# Designing a minibinder against a DUF1697 domain protein from Bacteroidota

The target here is a DUF1697 domain-containing protein from Bacteroidota; the sequence below may be only one domain of it. The binder is a 67-residue minibinder.

Target sequence: MADLKKLCESLGLKNVQTYIQSGNLIFELEQPEPISVLEARLQKAFSEAFGFGIPVLIRTAAEWADSIAKNPFLNEEHLDIDRLHLTCLKELPSPDLLEKIKTFQYLPDRFEIVGRDVFIFCAAGYGTSKLVNSFFESKLKTQATTRNWKTVMQLNEMIMNK

Starting binder sequence: VNLDELRTEEEYLEAMREARARGDGALVARAYFDNIYKFGIPSREIRELFLEEARRKSGVEQAVLHF

Everything below, the structures as well as the effects on binding, is computed by a structural model: plausible, but never tested at the bench.

The starting design holds the target in two ways. Near its C-terminus, the binder has a short strand, Val60 to Leu65, which forms backbone hydrogen bonds with two stretches of the target: Gly23, Leu25 and Phe27 on one side, Leu57, Arg59 and Ala61 on the other. Alongside it, binder helices 2 and 3 lie over target helices. Binder Phe50 sits among target Ala65, Ile68, Asn156 and Met160, while binder Arg30 forms a salt bridge with target Glu157. Binder Leu65 reaches target Leu25, Phe46 and Val56.

Each mutant below is made from the current lead, which at the outset is this starting design.

## The start of helix 2 and the turn before the strand

The first mutant carries p.Gly25Val. Gly25 is at the beginning of binder helix 2, where it only just comes near target Met160. The mutant is predicted to bind much more weakly, so the starting design remains the current lead. The model no longer settles on a clear placement for the binder, which leaves no new contacts to compare. Valine's extra bulk close to Met160 is a possible cause.

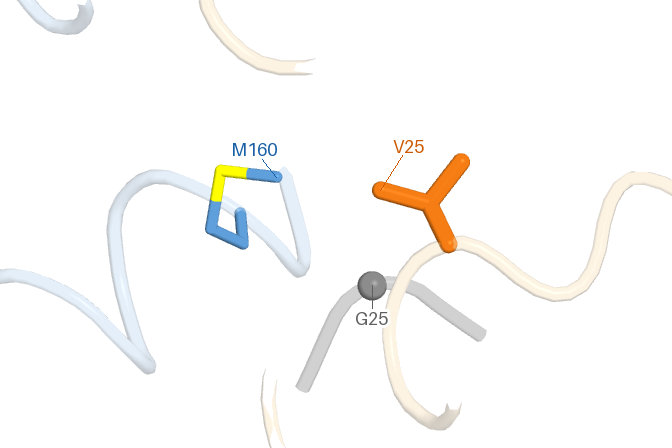
Close-up of p.Gly25Val, with the old side chain in gray, the new one in orange and target Met160 in blue. In every panel, a dashed line is a polar contact in that particular model; some don't hold up in repeat predictions, and the text doesn't count them.

Next comes p.Gly59Ser, in the loop leading into the binder's strand. Gly59 shares a backbone-to-backbone hydrogen bond with target Leu29. With serine, the binder is predicted to bind much more weakly, and the current lead stands. Ser59 has no lasting contact with the target. Binder Lys57 also loses its hydrogen bond to the backbone of Met160, and His66 its backbone pairing with Pro55, although binder Arg55 gains a salt bridge with target Asp66. The lost hydrogen bonds probably contribute, but the contacts don't show why so small a side chain would disturb them.

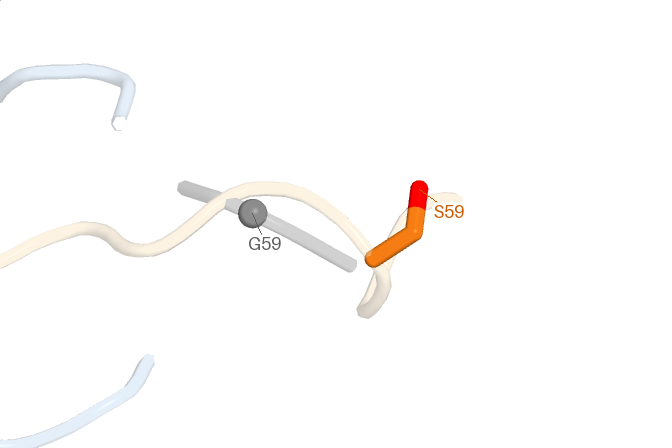
Close-up of p.Gly59Ser, where no target residue is close enough to be drawn.

The third mutant has p.Ala29Phe, one turn of helix 2 along from Gly25. Ala29 is a small residue resting against target Glu157 and Met160. Here too the prediction is much weaker binding, and the starting design is kept. Again the model finds no placement it can trust, so Phe29 has no contacts worth reading. A large aromatic ring is probably too big for a spot that alanine fills.

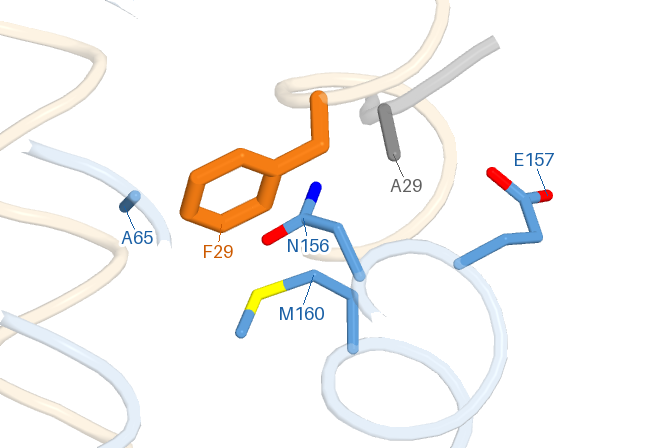
Close-up of p.Ala29Phe, with target Ala65, Asn156, Glu157 and Met160 drawn.

## The strand's far end and the loop before it

In p.His66Arg, the change falls just after the binder's strand. His66 pairs with target Pro55 through the backbone and lies against Pro55 and Thr145. This mutant is predicted to bind more tightly, and it becomes the current lead. Arg66 keeps all of those contacts, then adds a salt bridge with target Glu137 and a side-chain hydrogen bond to the backbone of Ala144. Elsewhere, binder Val64 now touches Leu57. The likely gain is one of charge: arginine is positive and Glu137 is negative.

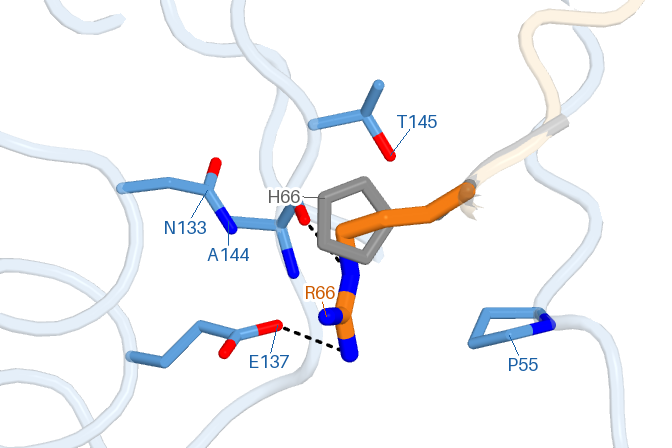
Close-up of p.His66Arg, with target Pro55, Asn133, Glu137, Ala144 and Thr145 drawn.

Position 59 returns with p.Gly59Asn. In the current lead, Gly59 still pairs with target Leu29 through the backbone. The asparagine mutant is predicted to bind about as tightly as the current lead, which is therefore retained. Asn59 preserves the backbone hydrogen bond, and its side chain adds no contact of its own. Binder Leu51 gains a contact with Ala69 while Val64 loses Leu57. It seems likely that the backbone pairing matters more here than the side chain.

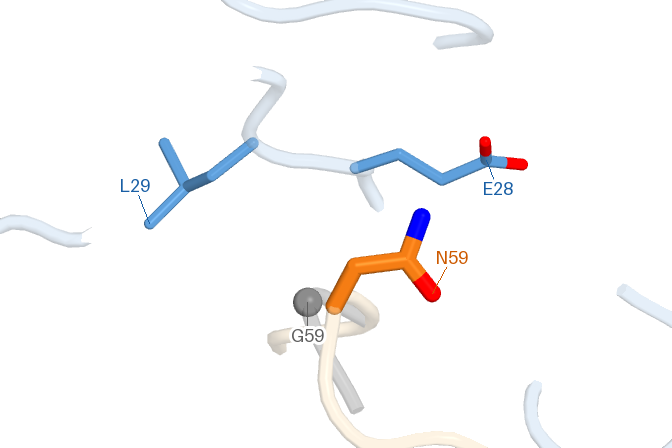
Close-up of p.Gly59Asn, with target Glu28 and Leu29 drawn.

Two residues earlier in the same loop is p.Lys57Trp. The side chain of Lys57 makes hydrogen bonds to the backbone of target Met160 and Lys162, and also lies along Met160. Tryptophan is predicted to make the design bind much more weakly, so the p.His66Arg design stays in front. The binder's position becomes uncertain in the model, and no contact for Trp57 can be relied on. The sheer size of the new side chain is a reasonable suspect.

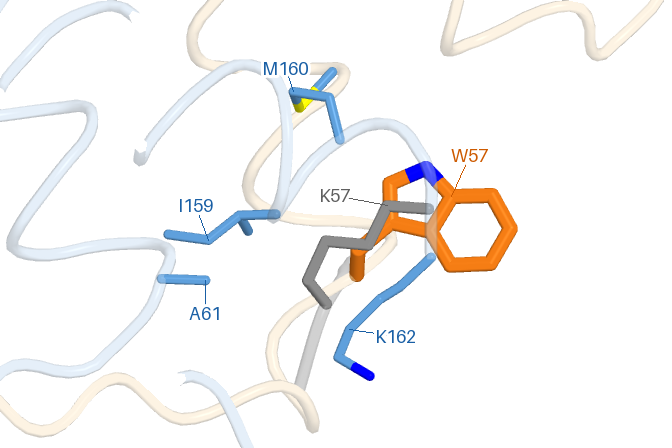
Close-up of p.Lys57Trp, with target Ala61, Ile159, Met160 and Lys162 drawn.

## The faces of helices 2 and 3

The next mutant, p.Phe33Arg, alters the middle of binder helix 2. Phe33 rests on target Ile68, Met153 and Asn156. Predicted binding is tighter with arginine, and this mutant takes over as the current lead, now carrying p.His66Arg and p.Phe33Arg. Arg33 still touches Met153 but gives up Ile68 and Asn156 in return for a salt bridge with target Glu157. Around it, binder Val28 reaches Met160, Ala29 reaches Asn156 and Tyr32 reaches Ile68, whereas Arg47, Ala54 and Val64 each lose a contact. The opposite charges of arginine and Glu157 probably help.

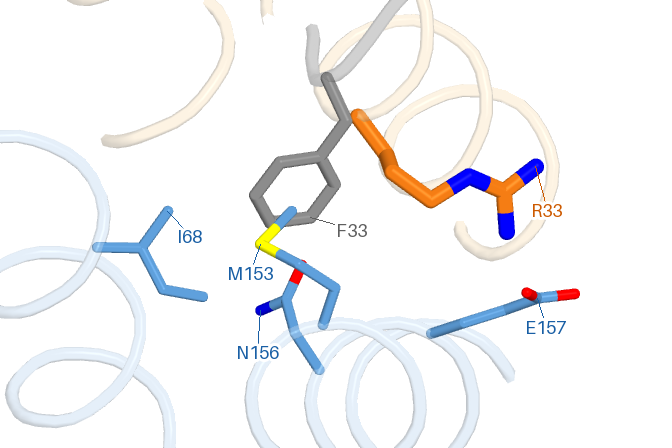
Close-up of p.Phe33Arg, with target Ile68, Met153, Asn156 and Glu157 drawn.

Over on helix 3, p.Ala54Val enlarges a small residue that lies at the margin of contact with target Ala61, Ala62, Ala65 and Met160. This mutant is predicted to bind much more weakly, and the current lead is unchanged. Val54 does press against all four of those residues. However, helix 2 loses the contacts of Val28 with Met160, Ala29 with Asn156 and Tyr32 with Ile68. The larger side chain perhaps crowds the space between the two proteins, costing more than its own contacts return.

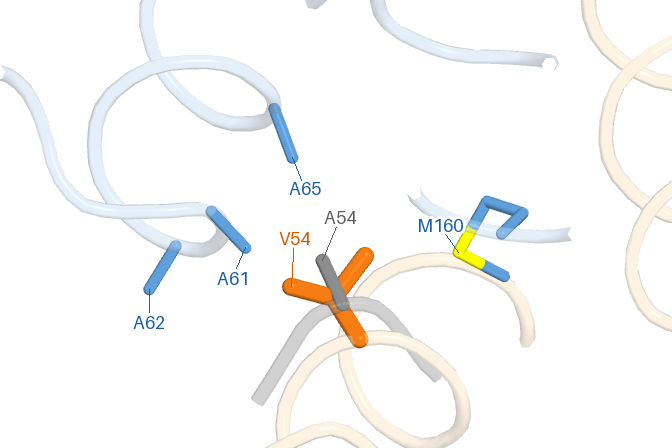
Close-up of p.Ala54Val, with target Ala61, Ala62, Ala65 and Met160 drawn.

## Mid-strand and the loop between the helices

With p.Gln62Asn, attention moves to the middle of the binder's strand. Gln62 pairs with target Arg59 through the backbone, and its side chain lies against Ile26, Trp64 and Ile159. The mutant is predicted to bind about as tightly, which leaves the current lead in place. Asn62 keeps the backbone pairing and the contacts with Ile26 and Ile159, loses Trp64, and gains a hydrogen bond to target Asn24. The shorter polar side chain may simply be exchanging some packing for that hydrogen bond.

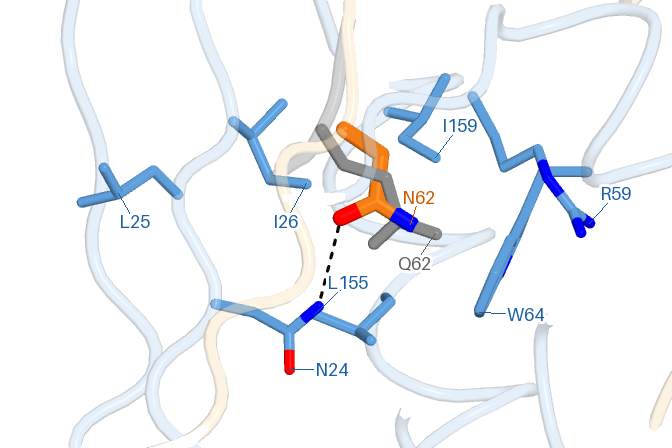
Close-up of p.Gln62Asn, with target Asn24, Leu25, Ile26, Arg59, Trp64, Leu155 and Ile159 drawn.

The change p.Ile41Val is in the loop between binder helices 2 and 3. Ile41 pairs with target Leu74 through the backbone and touches Leu74 and Asn75. No real difference in binding is predicted, and the current lead is kept. Val41 only grazes the same two residues, and the backbone hydrogen bond is gone. Binder Arg66 also loses its hydrogen bond to the backbone of Ala144 while regaining Thr145. This edge of the interface probably adds little to the predicted binding.

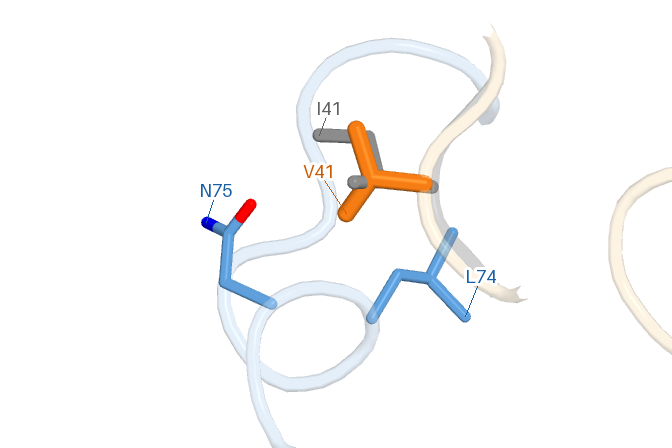
Close-up of p.Ile41Val, with target Leu74 and Asn75 drawn.

Back in the strand, p.Gln62Val replaces the same glutamine, with its backbone pairing to target Arg59 and its contacts with Ile26, Trp64 and Ile159. This time the design is predicted to bind more tightly and becomes the current lead, with p.Gln62Val joining the two earlier changes. Val62 keeps every one of those contacts and adds the side chain of Arg59. Nearby, Glu61 reaches Ile58, Val64 reaches Leu57 and Leu65 reaches Ile54. A nonpolar side chain likely suits the largely hydrophobic group of Ile26, Trp64 and Ile159 better than a polar one.

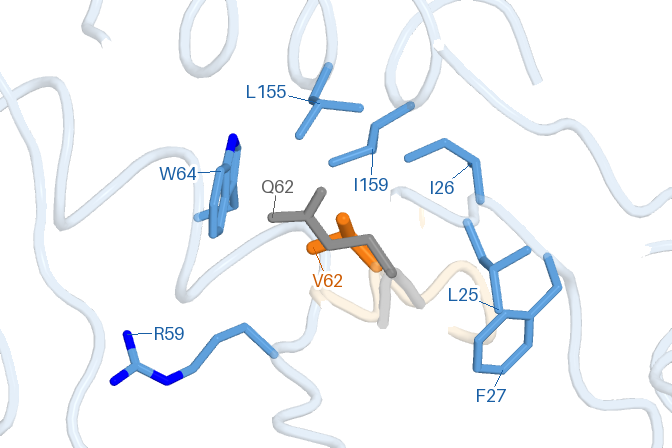
Close-up of p.Gln62Val, with target Leu25, Ile26, Phe27, Arg59, Trp64, Leu155 and Ile159 drawn.

## The strand's other face and the outer contacts

One position earlier, p.Glu61Ile changes a residue that pairs with target Phe27 through the backbone and lies against Phe27, Leu29, Ile58 and Thr60. The isoleucine mutant is predicted to bind about as tightly, so nothing is carried forward. Ile61 retains all of these contacts and adds target Leu38. The contacts alone don't explain why this brings no predicted gain.

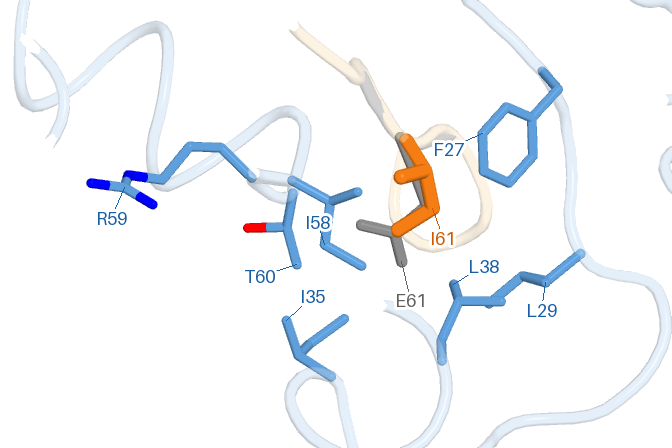
Close-up of p.Glu61Ile, with target Phe27, Leu29, Ile35, Leu38, Ile58, Arg59 and Thr60 drawn.

On helix 3, p.Arg47Trp substitutes a residue that hardly meets the target, coming close only to Ala69. Predicted binding is essentially level, and the current lead continues. Trp47 does settle against Ala69, but binder Ile36 loses Ile81 and Tyr37 loses its hydrogen bond to target Asp82. The new aromatic contact may be offset by those losses.

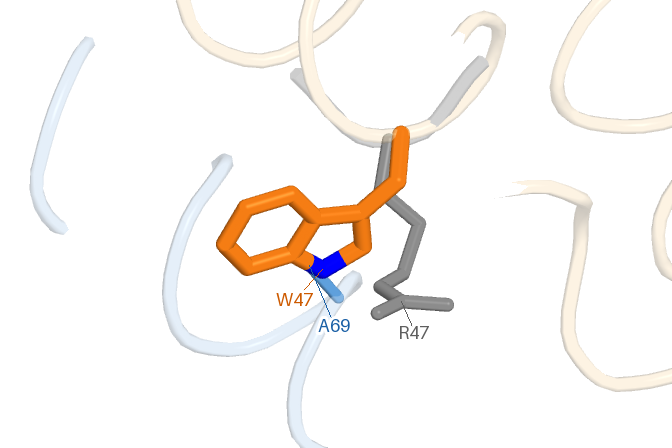
Close-up of p.Arg47Trp, with target Ala69 drawn.

The inter-helix loop is tried again with p.Ile41Glu. In the current lead, Ile41 pairs with target Leu74 through the backbone and touches its side chain. The glutamate version is predicted to bind about as tightly, and the current lead is retained. Glu41 keeps both interactions and adds a contact with Asn75, while binder Glu61 loses Ile58. A charged side chain is apparently tolerated here, perhaps because the contact is small.

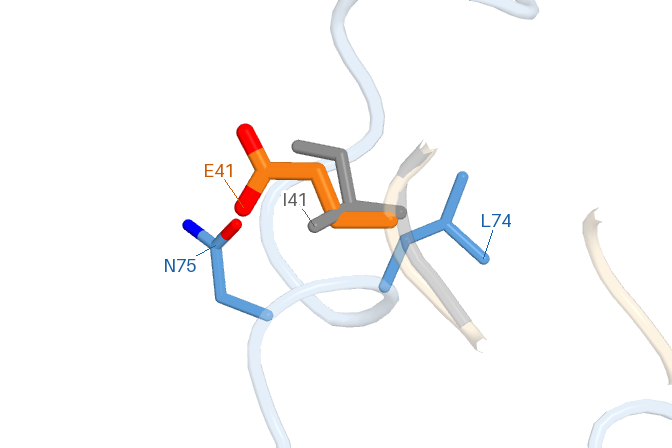
Close-up of p.Ile41Glu, with target Leu74 and Asn75 drawn.

With p.Glu61Ser, the strand residue facing Phe27, Leu29, Ile58 and Thr60 becomes much smaller. Its backbone pairing with Phe27 is the same as before. The mutant is predicted to bind neither clearly better nor clearly worse, and the current lead holds. Ser61 keeps the backbone pairing and touches Phe27, but no longer reaches Leu29, Ile58 or Thr60. The preserved backbone pairing probably matters more than those side-chain contacts.

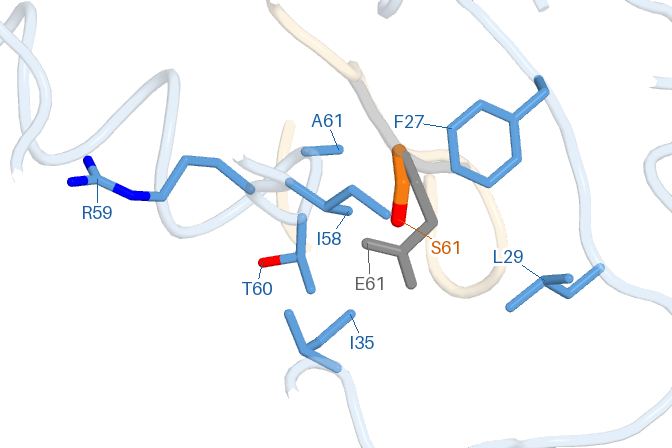
Close-up of p.Glu61Ser, with target Phe27, Leu29, Ile35, Ile58, Arg59, Thr60 and Ala61 drawn.

## The end of helix 2 and the lysine loop

The change p.Ile36Tyr is towards the end of binder helix 2, where Ile36 rests on target Leu74 and Ile81. Binding is predicted to be about as tight, so isoleucine stays. Tyr36 touches the same two residues and makes side-chain hydrogen bonds to the backbone of Glu76, His78 and Leu79. Yet Tyr37 loses its hydrogen bond to Asp82, and Ile41 loses both its backbone pairing and its packing with Leu74. These gains and losses may roughly cancel.

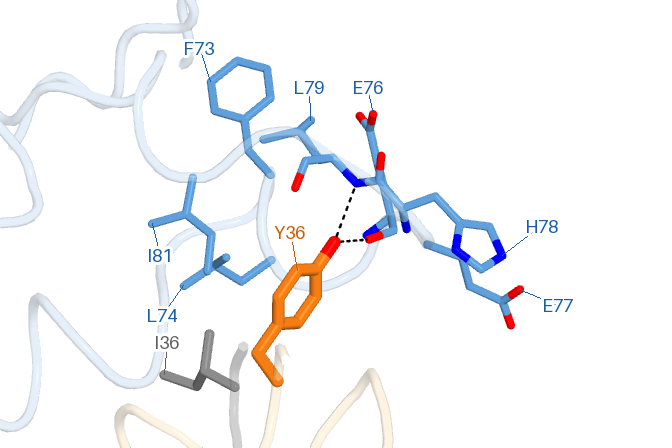
Close-up of p.Ile36Tyr, with target Phe73, Leu74, Glu76, Glu77, His78, Leu79 and Ile81 drawn.

Next, p.Lys57Glu reverses the charge of the loop residue whose side chain makes hydrogen bonds to the backbone of target Met160 and Lys162. It is predicted to bind much more weakly, and the current lead is unaffected. Glu57 still lies against Met160, but both hydrogen bonds disappear. The backbone pairing of Gly59 with Leu29 is also lost, though Ala26 gains one with Met160. A negative charge set against Met160, without those hydrogen bonds, is probably unfavorable.

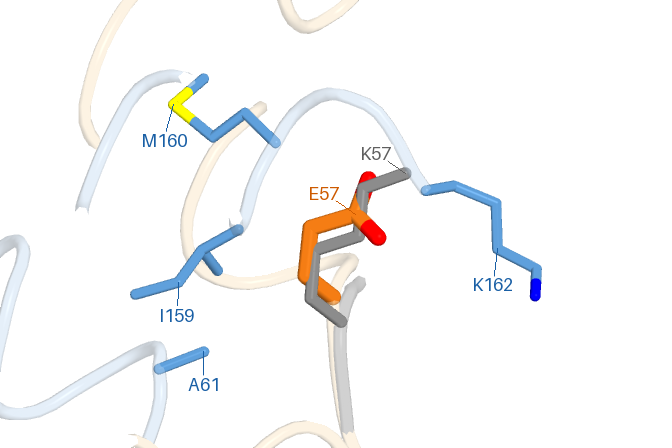
Close-up of p.Lys57Glu, with target Ala61, Ile159, Met160 and Lys162 drawn.

The same lysine, with the same two hydrogen bonds and its contact with Met160, is replaced in p.Lys57Phe. This mutant is predicted to bind about as tightly as the current lead, which still keeps its lysine. Phe57 makes no hydrogen bonds, but it lies against target Ile159, Met160 and Lys162, and Ala26 gains a backbone pairing with Met160. The ring's nonpolar packing probably makes up for the missing hydrogen bonds.

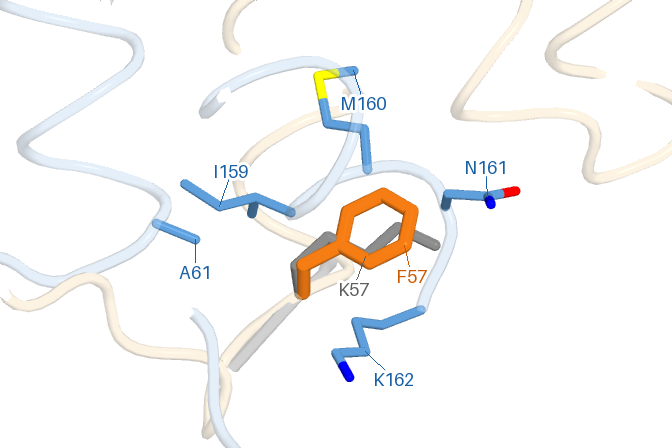
Close-up of p.Lys57Phe, with target Ala61, Ile159, Met160, Asn161 and Lys162 drawn.

## The final design

The best design overall is the one with p.His66Arg, p.Phe33Arg and p.Gln62Val. It is predicted to bind much more tightly than the starting design.

Final binder sequence: VNLDELRTEEEYLEAMREARARGDGALVARAYRDNIYKFGIPSREIRELFLEEARRKSGVEVAVLRF

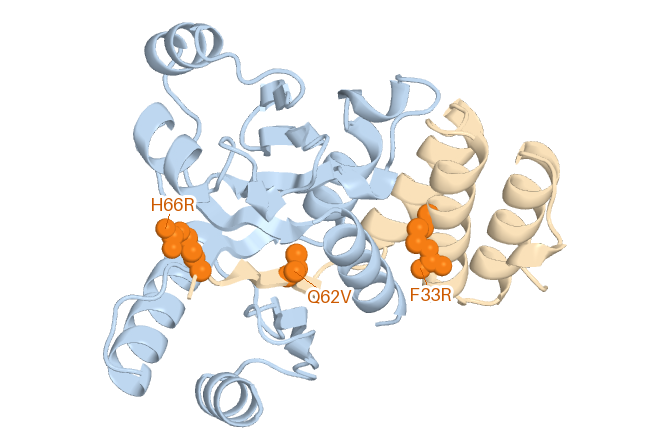
The whole final complex, with the target in pale blue, the binder in pale orange and the side chains that differ from the start shown as orange spheres.

## What this target wants from a binder

The predictions favor a binder strand that forms backbone hydrogen bonds with both target stretches, Gly23 to Phe27 and Pro55 to Ala61. Within it, position 62 favors a compact nonpolar side chain against Ile26, Trp64 and Ile159: valine is predicted to improve binding, while asparagine leaves it level with glutamine. Position 61 is permissive, since glutamate, isoleucine and serine all keep the pairing with Phe27 and come out about equal. Leu65, never varied here, fills a nonpolar site formed by Leu4, Leu25, Phe46, Ile54 and Val56.

Positive charge is favored where the target offers glutamates: arginine at 66 for Glu137, and arginine at 33 for Glu157, which Arg30 also engages. Both were single changes, though neighboring contacts shifted too, so the salt bridges may not account for the whole effect.

Where the helices come close to the target, small residues look safest. Larger side chains at 25, 29 and 54 are all predicted to weaken binding greatly, although only one replacement was tried at each. At position 57, lysine or phenylalanine is favored, and tryptophan or glutamate is best avoided. At 59, glycine and asparagine keep the backbone pairing with Leu29, whereas serine loses it, for reasons that remain unclear.

The outer positions 36, 41 and 47 tolerate the changes tried, with little predicted benefit. Effort is probably better spent on the strand and on the charged contacts with Glu137 and Glu157.